Substitutions in a nanobody against an HPt domain-containing protein

Target, an HPt domain-containing protein: MFDLTNDTMTSIRAFMATHSEAVQNAAYLLGGQPALRKAQSLLDEIASALVLTRHLTAQLLNLHALLSLQNAHCDDTIEAACFANLDPASPIVEEICVLCDELECELLKLEDTELSTALSFRLAA

Starting nanobody, numbered sequentially along the chain: DVQLVESGGGLVQAGGSLRLSCAASGFEGHVLAEYWGRQAPGKGREWVSFILPRRSFIAYASSVKGRFTISRDNAKNTLYLQMNNLKPEDTALYYCAKIYRPGGSREESWGQGTQVTVSS

Computed backbone of the complex, before any changes:
Amino acid sequence: MFDLTNDTMTSIRAFMATHSEAVQNAAYLLGGQPALRKAQSLLDEIASALVLTRHLTAQLLNLHALLSLQNAHCDDTIEAACFANLDPASPIVEEICVLCDELECELLKLEDTELSTALSFRLAA
Amino acid sequence: DVQLVESGGGLVQAGGSLRLSCAASGFEGHVLAEYWGRQAPGKGREWVSFILPRRSFIAYASSVKGRFTISRDNAKNTLYLQMNNLKPEDTALYYCAKIYRPGGSREESWGQGTQVTVSS
Repeated sequence: MFDLTNDTMTSIRAFMATHSEAVQNAAYLLGGQPALRKAQSLLDEIASALVLTRHLTAQLLNLHALLSLQNAHCDDTIEAACFANLDPASPIVEEICVLCDELECELLKLEDTELSTALSFRLAA
Repeated sequence: DVQLVESGGGLVQAGGSLRLSCAASGFEGHVLAEYWGRQAPGKGREWVSFILPRRSFIAYASSVKGRFTISRDNAKNTLYLQMNNLKPEDTALYYCAKIYRPGGSREESWGQGTQVTVSS
């Protein structure tokens, strides 16, 4: 068993474990079963990750794109259809935004150039 | 007190344009969402377009996409809805709303609305 409490992934692993249900619920609401499956795969893989790989970076950025509602603009996608059923007055929209904000903070703590560049572009918009 | 005042509604022929304005005052704290909704006679309320300012995100209902544009003038604290290529089915009372947290509690405020009537 690797000691996971003293590596660079400690904070993001704890975040994902703490918010596992919220991440899955949001993924399903925003992208249906395909997005839920991707979120579940990420949750499983990150639980034992010792280092940030390019694969995990892509998965984290995909989750962030979903939670930041970037995919809702794409016509004829599952994400656009799911988003069309959301009520902007619903508390769930705020909950998703808060979850996204917290994920962004965790991603920046990883101090990875690829993540930081991708997030800087999204946040600057 | 929090106040939202819509203006710019009226009677217009199909294919025409209108620009709605929503002047806001009395708001404190972070704005979580701003949107335009509408209610046609005898029908339920539906959202038309919204902004999530923190996400720099704008969305439109499928029935208005490509025809309506939401925008905001931060200096005037005013939300706009540019409506182009109007159709009779766009006839409704249009209202703006803000969702915000003035003391950590989520609150929502609406204006009284402005009538848009599209004739064929």

All structures and binding outcomes here come from computed models of the complex, not from measurements.

1. Is predicted binding gained or reduced with R55→M in the nanobody's CDR2 loop? Result: Reduced, relative to the starting design, which serves as the reference. Methionine keeps a long side chain but removes the positive charge. Neither design is placed reliably on the target, so the comparison is tentative and no contact explains it.

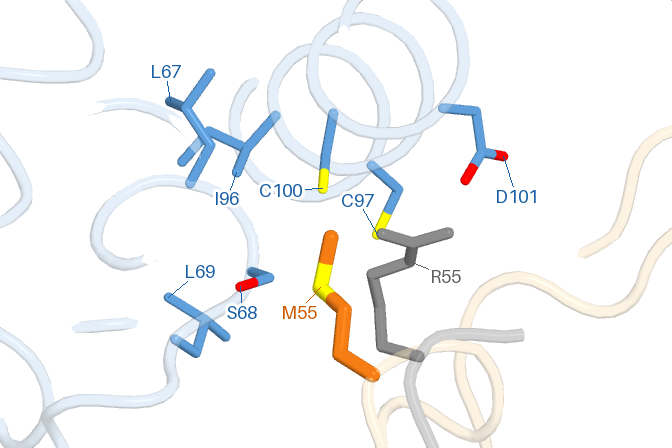
R55→M near target S68, L69 and D101, with the old side chain in gray, the new one in orange and target residues in blue. In every panel, a dashed line is a polar contact in that particular model; the text goes by what most predictions agree on, which may be fewer bonds.

2. What do R55→M and the CDR3 substitution R106→Q together mean for target engagement? Result: Probably weaker engagement, the prediction says. Both arginines become neutral, but with no dependable model of either complex, their roles are unclear.

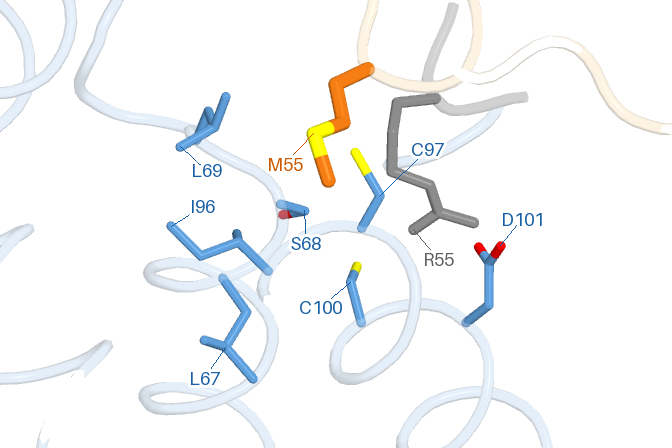
R55→M in this variant, near target L69, C97 and D101.

3. Does R106→I undermine the reference's predicted binding? Result: Yes, it does. A branched hydrophobic side chain replaces a flexible, charged one in CDR3. The binding geometry is uncertain before and after, leaving the cause open.

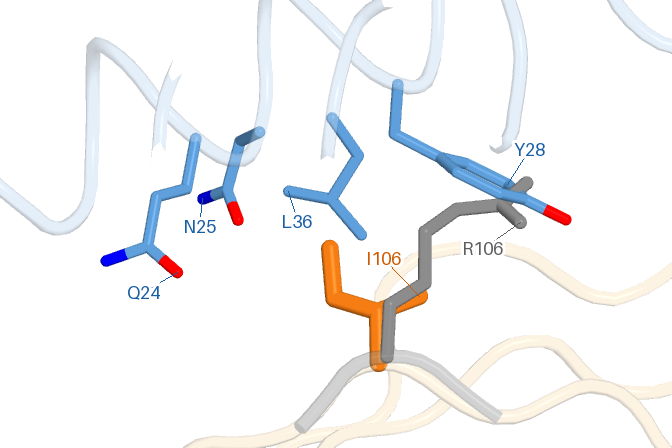
R106→I near target Q24, N25 and Y28, with the old binder overlaid on the new pose.

4. Is Y35→R in CDR1 affinity-enhancing, affinity-reducing or affinity-neutral? Result: Affinity-reducing, as modelled. An aromatic ring gives way to a positive charge, but there are no trustworthy contacts to compare.

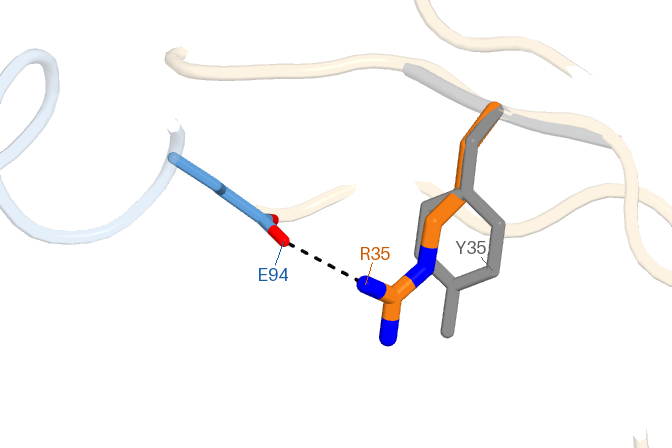
Y35→R near target E94, with the old binder overlaid on the new pose.

5. What verdict would you give R101→K in CDR3? Result: Unfavourable; predicted binding goes down. Lysine preserves the charge while offering fewer hydrogen-bond donors than arginine. The models are too uncertain to show whether that matters.

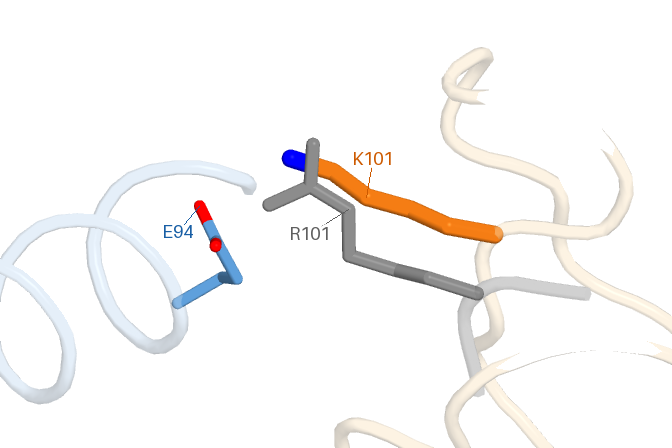
R101→K beside target E94.

6. Would a variant combining R55→M with I99→V in CDR3 bind more weakly than the reference, or more strongly? Result: More weakly, by prediction. It loses a charge in CDR2 and shortens a hydrophobic side chain in CDR3. Its placement is unresolved, and the effect of the valine is not isolated.

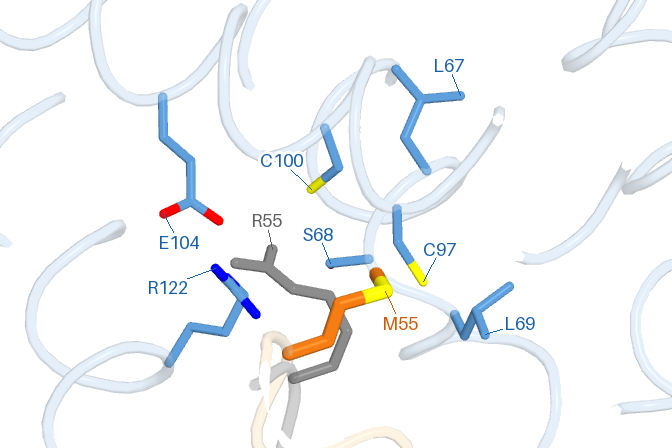
R55→M near target S68, C100 and E104.

7. Is binding gained or reduced with L52→Q in CDR2? Result: Reduced, in the computed comparison. A polar amide replaces a hydrophobic side chain, again without a complex reliable enough to explain the loss.

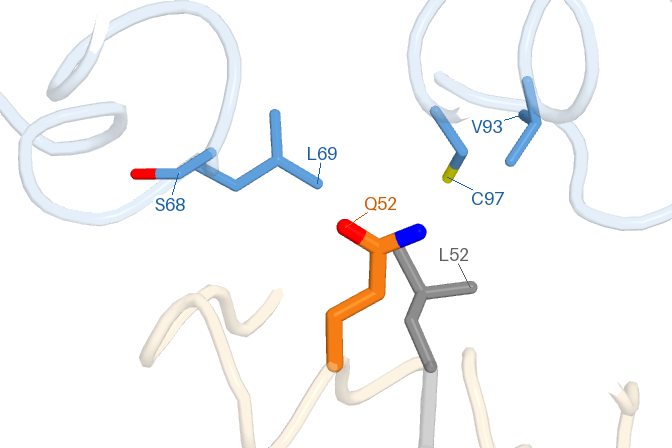
L52→Q near target L69, V93 and C97.

8. What consequence would you predict for I99→L with R106→Q? Result: Weaker engagement is expected. One CDR3 substitution moves a side-chain branch and the other removes a charge. The contacts remain unknown, and the starting design is still the reference.

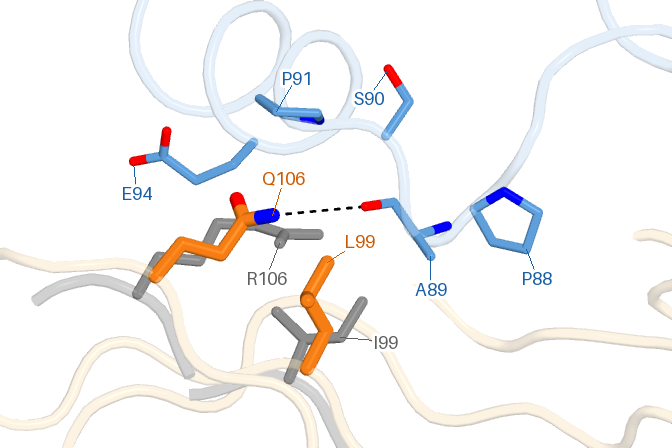
I99→L and R106→Q near target P88, A89 and E94.

9. Does A33→T in CDR1, paired with F57→A in CDR2, undermine the reference? Result: No, it improves predicted binding, and both substitutions are carried forward. The nanobody now has a credible position on the target, with its T33 against target P88 and its A57 against target L69 and F83. Removing the bulky ring may let CDR2 settle onto this hydrophobic patch, while threonine may reach farther than alanine did. Because they arrive together, neither can take the credit alone.

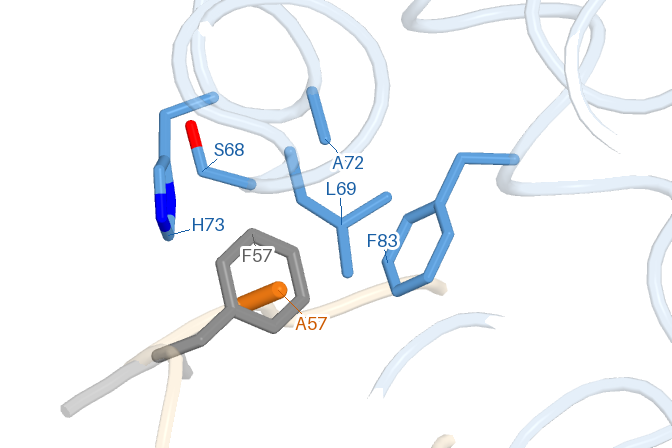
F57→A near target L69, H73 and F83.

10. How would you categorise R55→L: affinity-enhancing, affinity-reducing or affinity-neutral? Result: Affinity-reducing in the prediction, so the reference stays. The binder's R55 lies along target S68, L69 and C100 and forms salt bridges to target D101 and E104. Leucine touches target S68 and C97 but cannot pair with the acids. Nearby, binder L52 and A57 lose contact with target F83, and binder S56 loses its backbone hydrogen bond to target H73. Arginine therefore seems to anchor the loop, which also fits the earlier, less certain decline with methionine.

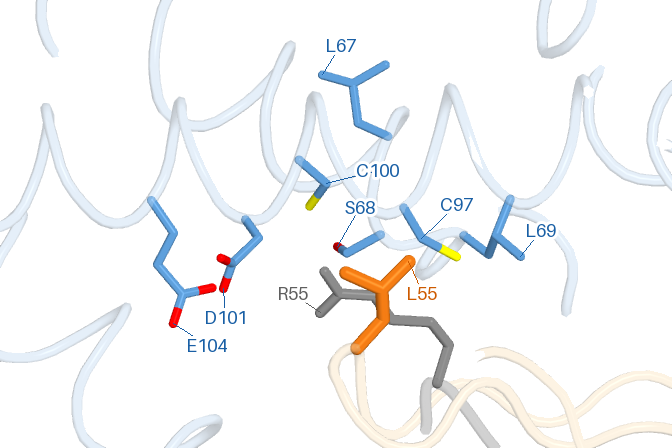
R55→L near target S68, C97, D101 and E104.

11. What is your verdict on L52→I for binding the target? Result: Favourable; modelled binding goes up, and this variant becomes the reference. Isoleucine meets target F83 and V93 just as leucine does, so the local contacts do not explain the gain. Elsewhere, binder R106 gains a hydrogen bond to the backbone of target S90, hinting at a shift in how the nanobody sits. The nonpolar surroundings of position 52 may also be why glutamine fares poorly there.

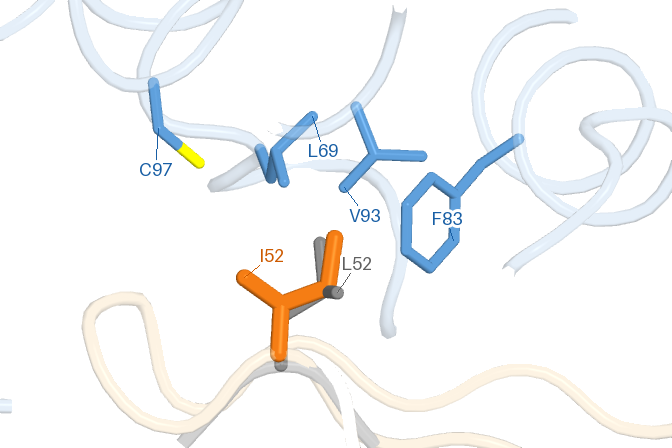
L52→I among target L69, F83, V93 and C97.

12. Would the T33→I variant bind more weakly than the reference, or more strongly? Result: More strongly, the models suggest, and it becomes the reference. Threonine touches target P88 in a loop, whereas the larger, nonpolar isoleucine rests against V93, E94 and C97 on a target helix. Binder Y35, W47 and I52 gain contacts with target A89, D87 and L69, respectively. In exchange, binder L32, I52 and R55 give up contacts with target E94, V93 and L69, respectively. A fuller hydrophobic fit against the helix plausibly outweighs those losses.

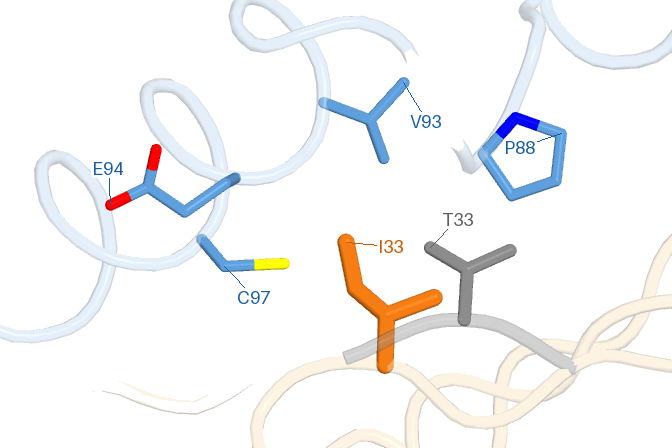
T33→I near target P88, V93, E94 and C97.

13. Is binding gained or reduced with A57→V plus R106→Q? Result: Greatly reduced in the prediction, and neither is kept. In the reference, binder A57 sits against target L69, while binder R106 lies against target E94, forms a salt bridge with it and hydrogen-bonds to the backbone of target A89. The variant can no longer be placed with confidence. Glutamine cannot make the salt bridge, and valine may crowd CDR2; either or both could be responsible.

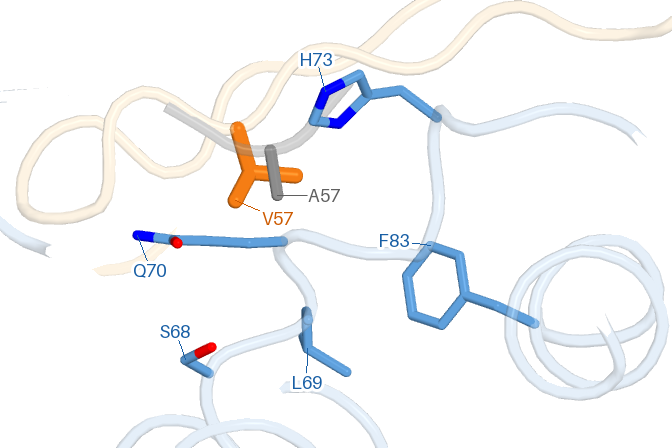
A57→V near target L69, Q70, H73 and F83.

14. What would Y35→E do to target engagement? Result: Much weaker engagement is predicted, so tyrosine stays. Its ring spans target P88 and A89, while glutamate reaches only P88. Binder I99 also loses contact with target E94. A charged group is probably a poor substitute for a ring on this nonpolar stretch of loop, a reading consistent with the tentative result for arginine at the same position.

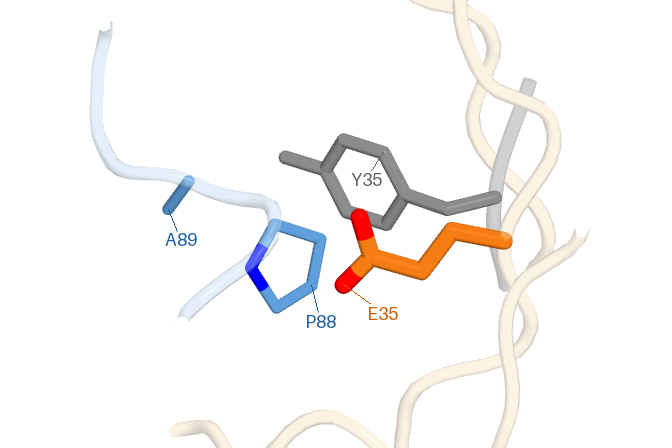
Y35→E beside target P88 and A89.

15. Do F50→A and A57→S, both in CDR2, undermine what the reference already does well? Result: Yes, computed binding falls, and the reference is retained. Binder F50 contacts target F83 and P88, but alanine keeps only P88. Serine at binder position 57 still touches target L69, adds target Q70 and hydrogen-bonds to the backbones of target S68 and Q70. Binder I99 also gains contact with target A89. Losing the aromatic ring may cost more than these additions repay, though neither substitution is tested alone.

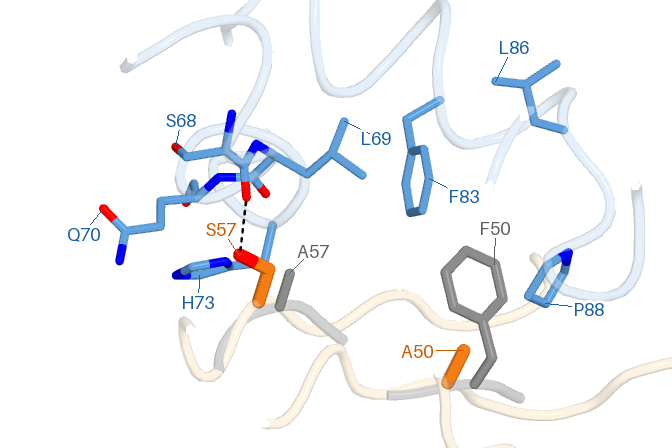
F50→A and A57→S near target S68, L69, Q70, F83 and P88.

The best design overall carries A33→I, L52→I and F57→A. It is predicted to bind far better than the start, with moderate confidence in its modelled interface.

Final nanobody: DVQLVESGGGLVQAGGSLRLSCAASGFEGHVLIEYWGRQAPGKGREWVSFIIPRRSAIAYASSVKGRFTISRDNAKNTLYLQMNNLKPEDTALYYCAKIYRPGGSREESWGQGTQVTVSS

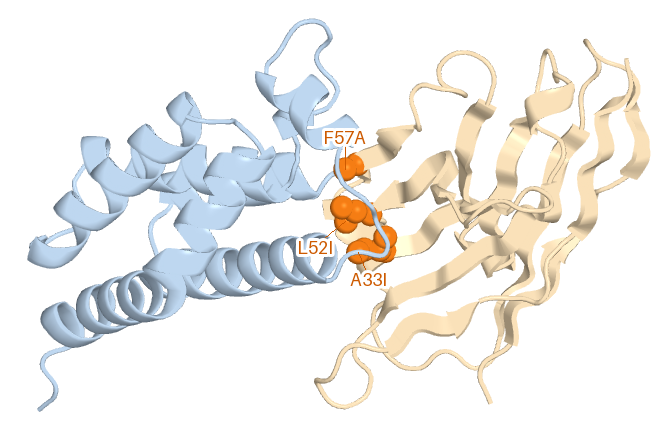
The whole final complex, with the target in pale blue, the binder in pale orange and the side chains that differ from the start as orange spheres.

What does this target want from a binder? The predictions favour a hydrophobic centre with positive charges beside it. Branched nonpolar side chains suit binder positions 33 and 52: I33 covers target V93, E94 and C97, and I52 meets target L69 and C97. The binder's aromatic Y35, W47 and F50 gather around target P88, with F50 also reaching target F83. Alanine appears to suit binder position 57, against target L69, although that position is only ever changed alongside another.

The target's acidic helix face is matched by arginines. Binder R54 and R55 pair with target D101 and E104, while binder R101 and R106 pair with target E94. The predictions favour keeping these arginines and avoiding a nonpolar replacement at binder position 55 or a charge at 35. More tentatively, they disfavour glutamine at 52, lysine at 101, a neutral residue at 106, extra bulk at 57 and loss of the ring at 50.